# Designing a minibinder for a MarR family regulator

The target is a DNA-binding MarR family transcriptional regulator from Microbacterium sp. AK009.

Target sequence: MTADSVSRAHTAGAVSGASQAQVEEALLNATPQAMTGALALVGIGTLVRKLLDERLGESGMSVRHLSVLGHVRGRPGMSMAELAQRIGITNQSMHTTVHQLLERGLIEPAGPLSRGRSSALRITPDGTHQLMQALNVVAEVDQIVNLDKHTTSAILDAAVRIAKR

Starting binder: MSEEEKDDLLEQFKEKLIDLSYIIADNPGNPEKIERSLDDVFDFSFDLEDLGVDPDIIFSLFDFLFFL

Co-folded model of the target and the binder:
Amino acid sequence: MTADSVSRAHTAGAVSGASQAQVEEALLNATPQAMTGALALVGIGTLVRKLLDERLGESGMSVRHLSVLGHVRGRPGMSMAELAQRIGITNQSMHTTVHQLLERGLIEPAGPLSRGRSSALRITPDGTHQLMQALNVVAEVDQIVNLDKHTTSAILDAAVRIAKR
Amino acid sequence: MSEEEKDDLLEQFKEKLIDLSYIIADNPGNPEKIERSLDDVFDFSFDLEDLGVDPDIIFSLFDFLFFL
């Protein structure tokens, strides 16, 4: 798709906003090659996240539940504030998610507070079971997405470059 | 620690994350193997933090593969 093609289609449809034909032409020309890599990653990421949430939702989980549960398991001494910062969500959203996981018995307080570990959480056996089921869902979605190892590695290289900025 | 040494460790971490994704896919009935692989990946991430690798980079890699 060239800029000339888009401009020509818009002119041909000369009404405020896009006509049905203009929208259809834009969609036909919106390929990964016609878009920046950044927009393609945002687009596919949105679709994959939606699919993950739909599949995880069958067991009452979300991508956010998976993220918090996995990090609590892997980092049992980390506070809720630290988890929120690392995961990239607000403290309020973390509190809501942690409350939901506590109510379900998937996580628990890490015993009596001592030696400066005032907000530590840990995963329960039920939480571990649920995490393993959620990871199986991720693997199933990964089979649908079907990226090879080379492509996955290239995406991770980009992630490192972005994080280093 | 030099930036070259940190980059090498990040490459190793990337490989561990990719290997973990294959272990999960190939072992749906073996949660113990998945747990051991998760432990290995998290233990390596603690080593990276102790060696001065930026935690934001470490978490970005986790978030792109497993824990969005």

All structures here are computed, and so is every judgement of whether a change strengthens, weakens or preserves binding.

## Phenylalanine in place of Leu61, tyrosine in place of Phe62, asparagine in place of Asp63

Does this variant enhance affinity, reduce it or leave it alone? It is predicted to reduce it, so the starting binder remains the working design.

In the binder's third helix, Asn63 gains hydrogen bonds to target His71 and the backbone of target Arg86. However, Phe61 loses the leucine's contact with target Leu156, and Tyr62 shifts from target His71 to Arg75. The lost packing may outweigh the new bonds.

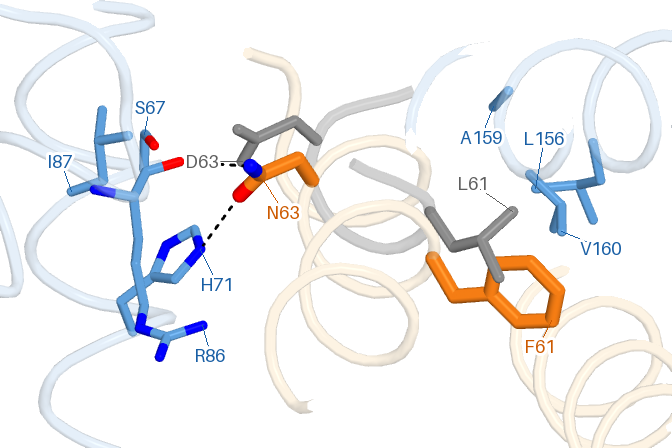
Phenylalanine in place of Leu61 and asparagine in place of Asp63, with old side chains gray, new ones orange and target residues, including His71 and Val160, blue. In every panel, a dashed line is a polar contact in that particular model; the text goes by what most predictions agree on, which may be fewer bonds.

## Glutamate in place of Tyr22

How does this change affect recognition of the target? Predicted recognition looks essentially the same, and Tyr22 stays.

The tyrosine, in the binder's first helix, rests against target Lys149, whereas glutamate forms a salt bridge with it. Charge pairing seems worth about as much as packing here.

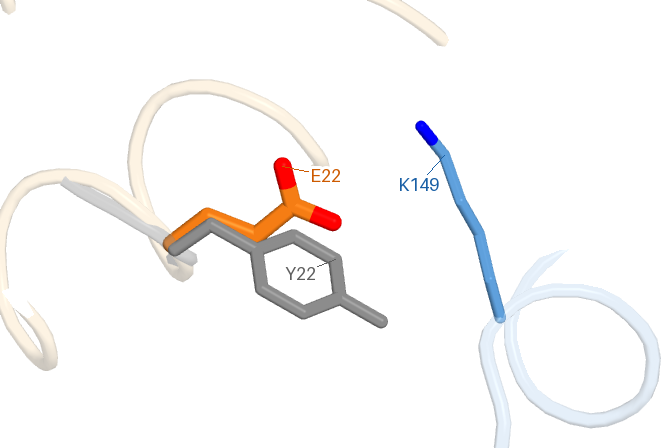
Glutamate in place of Tyr22, beside target Lys149.

## Leucine in place of Asp56, proline in place of Leu65, arginine in place of Leu68

Does this version bind better than the working design? No, predicted binding declines sharply, and the variant is dropped.

No reliable bound arrangement emerges, so explanations are tentative. Leu56 cannot keep the aspartate's salt bridge to target Arg86, proline may distort the end of the binder's third helix, and Arg68 could be repelled by target Arg49.

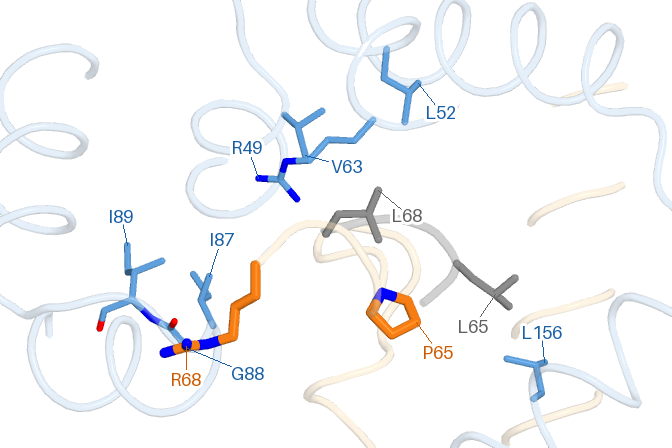
Arginine in place of Leu68 and proline in place of Leu65, laid onto the earlier design's pose near target Arg49, Val63 and Leu156.

## Glutamate in place of Ile18, tryptophan in place of Ile57, phenylalanine in place of Leu68

Is this combination an upgrade? No, it is a large predicted downgrade and is set aside.

Binder Ile18 lies against target Lys149, Ser153 and Leu156. Glutamate hydrogen-bonds to the serine but leaves the lysine and brings charge beside the leucine. Trp57 keeps target Ala163 but loses Lys164. Although Phe68 gains packing on target Leu52 and Val63, binder Leu61 and Phe62 lose contacts, suggesting a disturbed third helix.

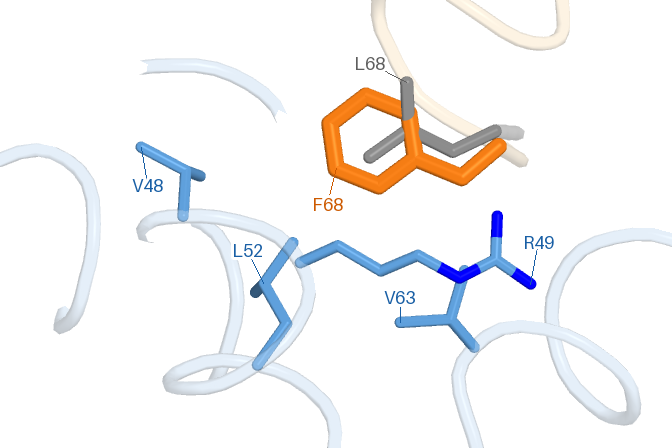
Phenylalanine in place of Leu68, near target Arg49, Leu52 and Val63.

## Histidine in place of Asp56, glutamate in place of Asp63

Would you class this pair as affinity-enhancing, affinity-reducing or neutral? The prediction is neutral, so neither change is kept.

His56 gives up the salt bridge to target Arg86 and touches target Ala163, while binder Glu49 picks up that arginine. The longer Glu63 reaches target Ser67 and His71 with hydrogen bonds. Gains and losses appear to balance.

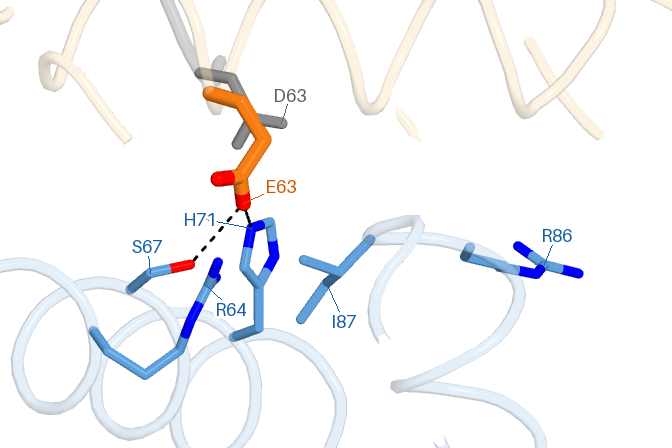
Glutamate in place of Asp63, near target Ser67 and His71.

## Isoleucine in place of Glu11, phenylalanine in place of Ile24

What happens to recognition with these first-helix changes? It is predicted to suffer, and both are discarded.

Ile11 removes a negative charge near target Asp157 but makes no lasting contact. Phe24 sits on target Leu135, just as isoleucine does. These contacts do not explain the decline.

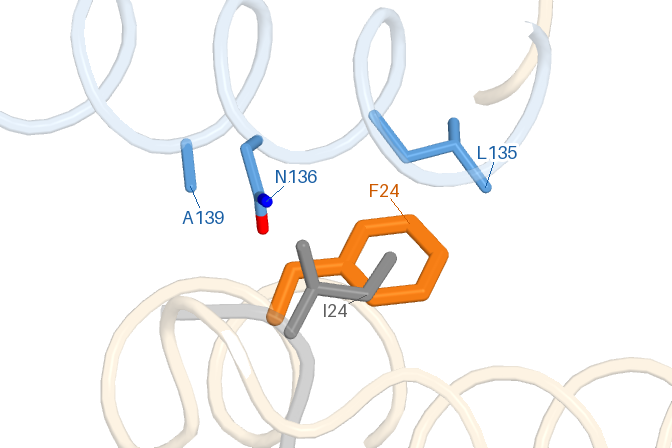
Phenylalanine in place of Ile24, near target Leu135.

## Arginine in place of Phe46, valine in place of Ile57, aspartate in place of Phe59

Compared with the working design, has binding improved? Yes, predicted binding improves, and this variant becomes the working design.

Binder Phe59 lies against target His71, Arg75 and Arg86, and its replacement, aspartate, forms salt bridges with both arginines. In the second helix, Arg46 exchanges packing on target Arg75 for a hydrogen bond to the backbone of target Gly74. Val57 preserves contact with target Ala163 and Lys164. Matching the positive patch with an acid is a plausible benefit, though no change is tested alone.

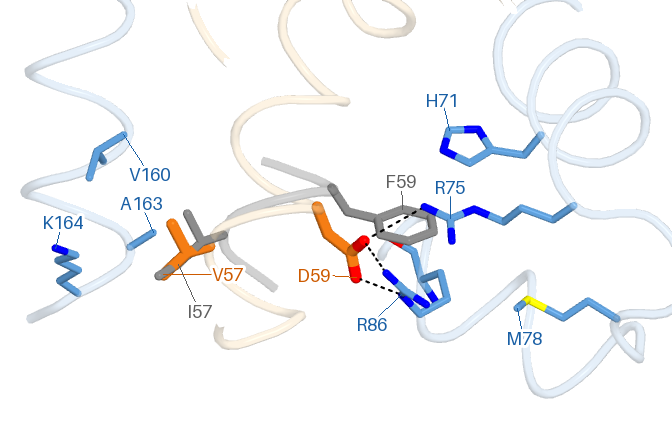
Aspartate in place of Phe59 and valine in place of Ile57, with target Arg75, Arg86, Ala163 and Lys164.

## Tryptophan in place of Asp19, glutamine in place of Pro55

Is this pair a step up for binding? No, it is a predicted step down and is not adopted.

Asp19 only grazes target Lys149, and tryptophan finds no stable partner. Gln55 makes fuller contact with target Arg86, but binder Phe67 loses a backbone hydrogen bond to target Arg49. Proline may be useful for shaping the start of the third helix.

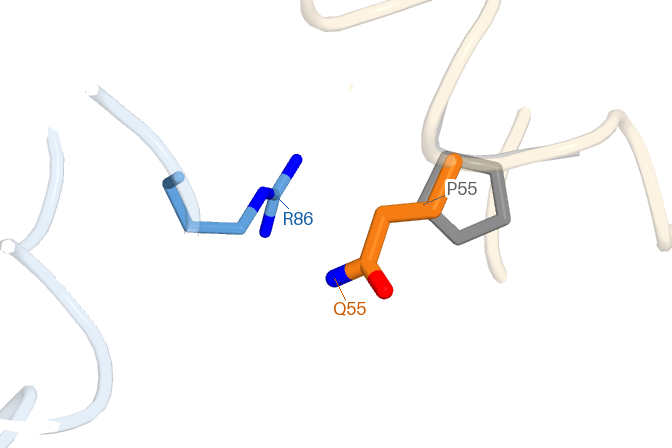
Glutamine in place of Pro55, beside target Arg86.

## Arginine in place of Leu38, glutamine in place of Arg46

Do these second-helix changes raise, lower or preserve affinity? They are predicted to lower it greatly, so the working design stands.

The modelled complex is too uncertain to assign contacts. Binder Leu38 lightly touches target Arg73, Leu131, Met132 and Leu135, so arginine would bring positive charge to a greasy patch beside another arginine. Gln46 may also forfeit the bond to target Gly74.

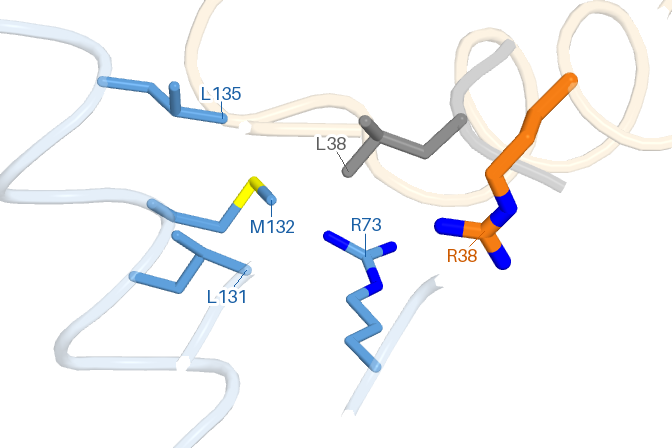
Arginine in place of Leu38, near target Arg73, Leu131, Met132 and Leu135.

## Tryptophan in place of Glu35, tyrosine in place of Phe67

How well does this variant recognise the target? Less well, by prediction, and it goes no further.

In the second helix, Trp35 adds packing on target Leu131 but sacrifices the salt bridge to target Arg73. In the binder's tail, Tyr67 touches target Ser67 and loses the backbone hydrogen bond to target Arg49. Either loss could matter.

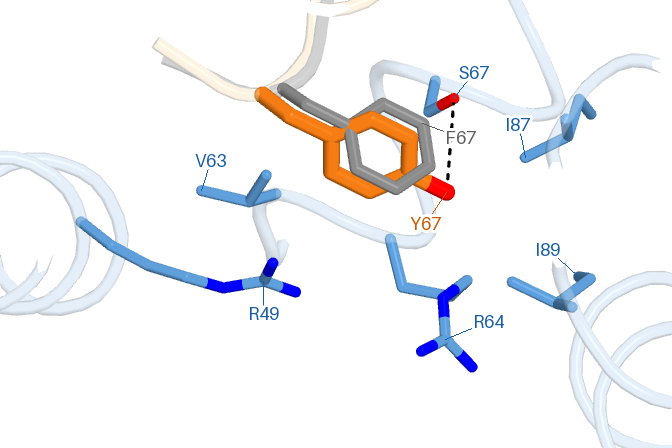
Tyrosine in place of Phe67, near target Arg49 and Ser67.

## Asparagine in place of Pro31

Does the Asn31 version bind more strongly? No, predicted binding declines, and proline stays.

Both residues touch target Met132 from the start of the binder's second helix, though the variant loses the distant bond between binder Phe67 and target Arg49. A rigid, nonpolar ring probably suits this helix start and the methionine better than a polar amide does.

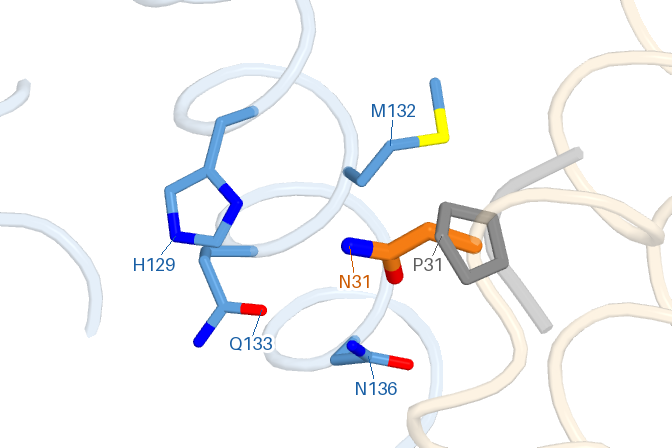
Asparagine in place of Pro31, beside target Met132.

## Arginine in place of Asp63

Is Arg63 an upgrade over the working design? Yes, it is a predicted upgrade and is carried forward.

The aspartate only brushes target Ile87, whereas arginine hydrogen-bonds to that residue's backbone. A long donor side chain seems well suited to reaching this target loop, despite the positive charges nearby.

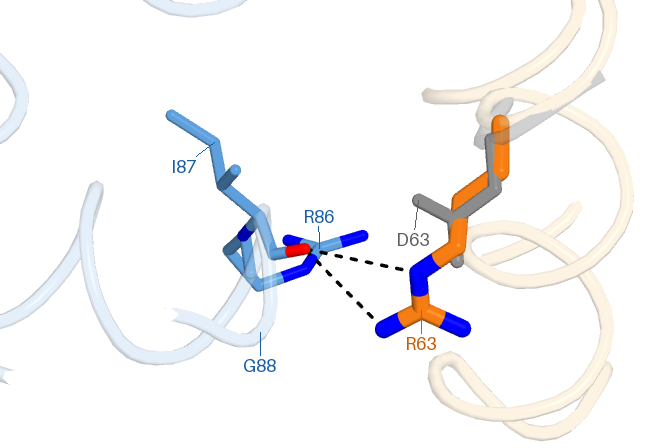
Arginine in place of Asp63, near target Arg86, Ile87 and Gly88.

## Alanine in place of Glu15

Is this change helpful, harmful or neutral for affinity? It is predicted to be neutral, and Glu15 is retained.

Alanine removes a salt bridge between the first helix and target Lys149 and offers no replacement. As with binder Glu22, pairing with this lysine appears to count for little.

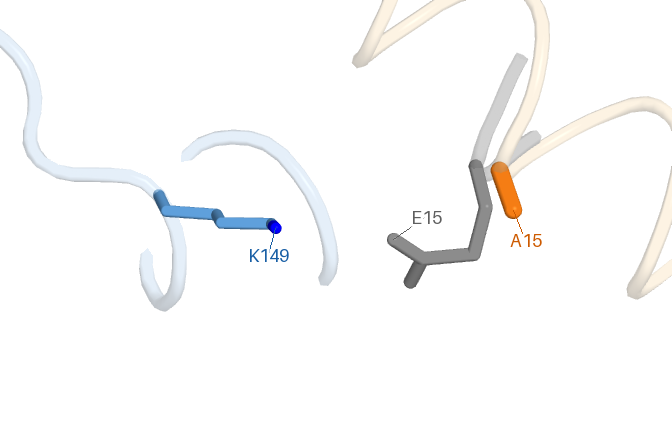
Alanine in place of Glu15, near target Lys149.

## Isoleucine in place of Leu10, phenylalanine in place of Leu61, glutamine in place of Phe67

What do these changes do to recognition? Predicted recognition suffers, so none is kept.

Ile10 gains contact with target Val160, and Phe61 this time retains both target Leu156 and Val160. Binder Phe67, now modelled against target Leu52 and Val138, gives way to a glutamine that only skims the surface. Lost nonpolar packing may be responsible, although Phe61 also appears in an earlier variant predicted to be weaker.

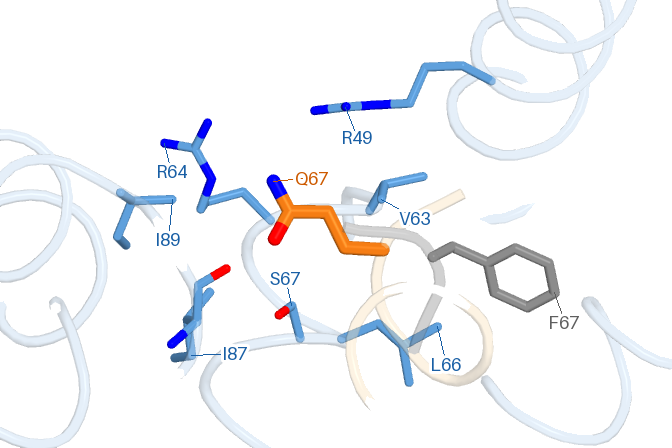
Glutamine in place of Phe67, near target Arg49, Val63, Ser67 and Ile87.

## Tyrosine in place of Glu35

Does Tyr35 improve on the working design? No, binding is expected to decline, and glutamate stays.

Tyrosine packs more widely and hydrogen-bonds to the backbone of target Thr128 and Met132. Like tryptophan, however, it cannot form the salt bridge to target Arg73. This lone change suggests that the charge pair is worth more than the added surface.

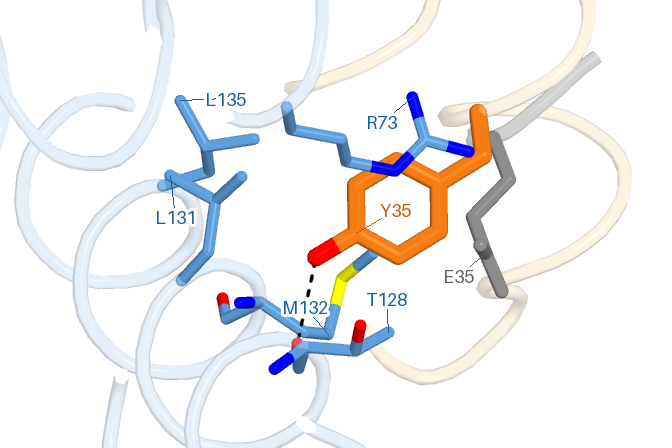
Tyrosine in place of Glu35, with target Arg73, Thr128, Leu131 and Met132.

## Valine in place of Asp39, arginine in place of Phe62

Is this variant an upgrade? No, it is a predicted downgrade and is left behind.

Val39 gives up a salt bridge to target Arg73. Phe62 makes only light contact, but arginine puts positive charge close to target Arg75 and Arg86, and binder Asp59 loses its bridge to the former. Both changes seem to spoil the charge match.

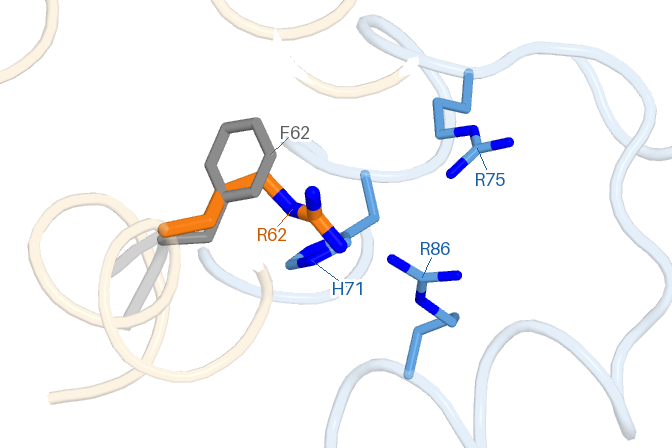
Arginine in place of Phe62, near target His71, Arg75 and Arg86.

## Tyrosine in place of Ile24, glutamate in place of Leu68

Does this pair enhance, reduce or preserve affinity? It reduces predicted affinity, and the working design is unchanged.

Tyr24 keeps target Leu135 and adds Val138, while the terminal Glu68 forms salt bridges with target Arg49 and Arg64. These gains leave the decline unexplained, though both variants with an aromatic residue at binder position 24 fare worse.

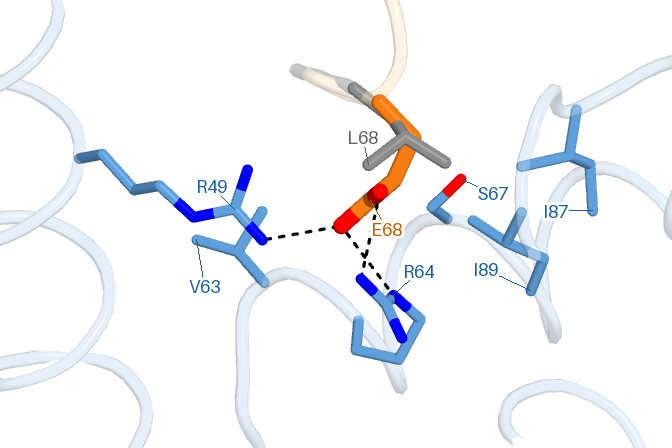
Glutamate in place of Leu68, near target Arg49 and Arg64.

## Proline in place of Phe67, alanine in place of Leu68

How do these tail changes affect recognition? Predicted recognition improves, and both join the working design.

The old side chains lie against target Leu52 and Val138 (Phe67) and target Ser67 and Ile87 (Leu68). Pro67 instead packs on target Val63, and backbone hydrogen bonds link binder Phe66 and Pro67 to target Ser67, and Ala68 to target Arg49. A smaller, stiffer tail may let the main chain settle closer.

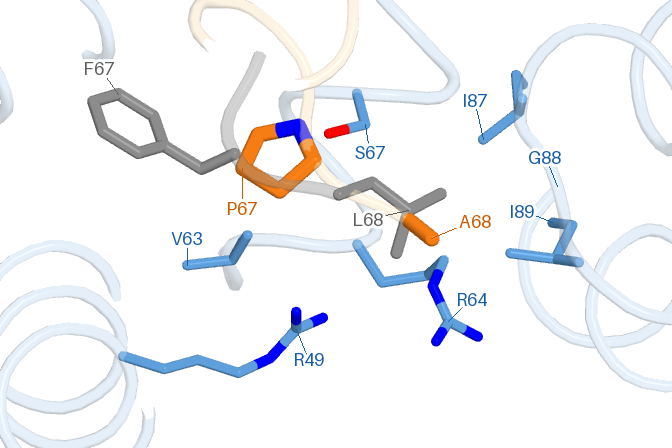
Proline in place of Phe67 and alanine in place of Leu68, near target Arg49, Val63 and Ser67.

## What this target wants from a binder

The best design carries Arg46, Val57, Asp59, Arg63, Pro67 and Ala68. It is predicted to bind far better than the starting binder, with a confidently modelled interface.

Final binder: MSEEEKDDLLEQFKEKLIDLSYIIADNPGNPEKIERSLDDVFDFSRDLEDLGVDPDVIDSLFRFLFPA

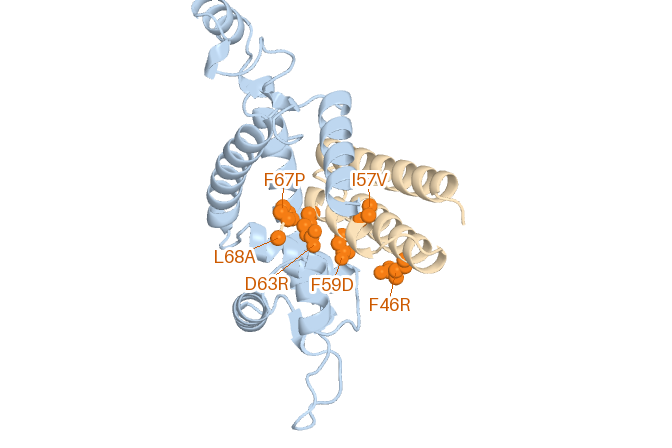
The final complex, with the target pale blue, the binder pale orange and side chains that differ from the start as orange spheres.

The predictions favor acids facing the target's arginines: binder Glu35 and Asp39 at Arg73, and binder Asp59 at Arg75 and Arg86, supported by Glu49. They also favor long hydrogen-bond donors aimed at the target's backbone, most clearly binder Arg63 and possibly Arg46.

Nonpolar contacts complete the modelled interface. Binder Ile18, Val57, Leu61 and Phe64 line the target helix bearing Leu156, Val160 and Ala163, while binder Ile24, Pro31 and Ile34 cover target Met132 and Leu135. Binder Phe42, Phe62 and Phe66 gather around target His71, followed by a compact tail that bonds through its backbone.

Salt bridges to target Lys149 appear optional. The predictions argue against trading binder Glu35 for an aromatic residue or Pro31 for asparagine. With less certainty, since these changes come in groups, they also disfavor aromatics at binder positions 24, 57 and 61, arginine at 38 or 62, glutamate at 18 and proline at 65.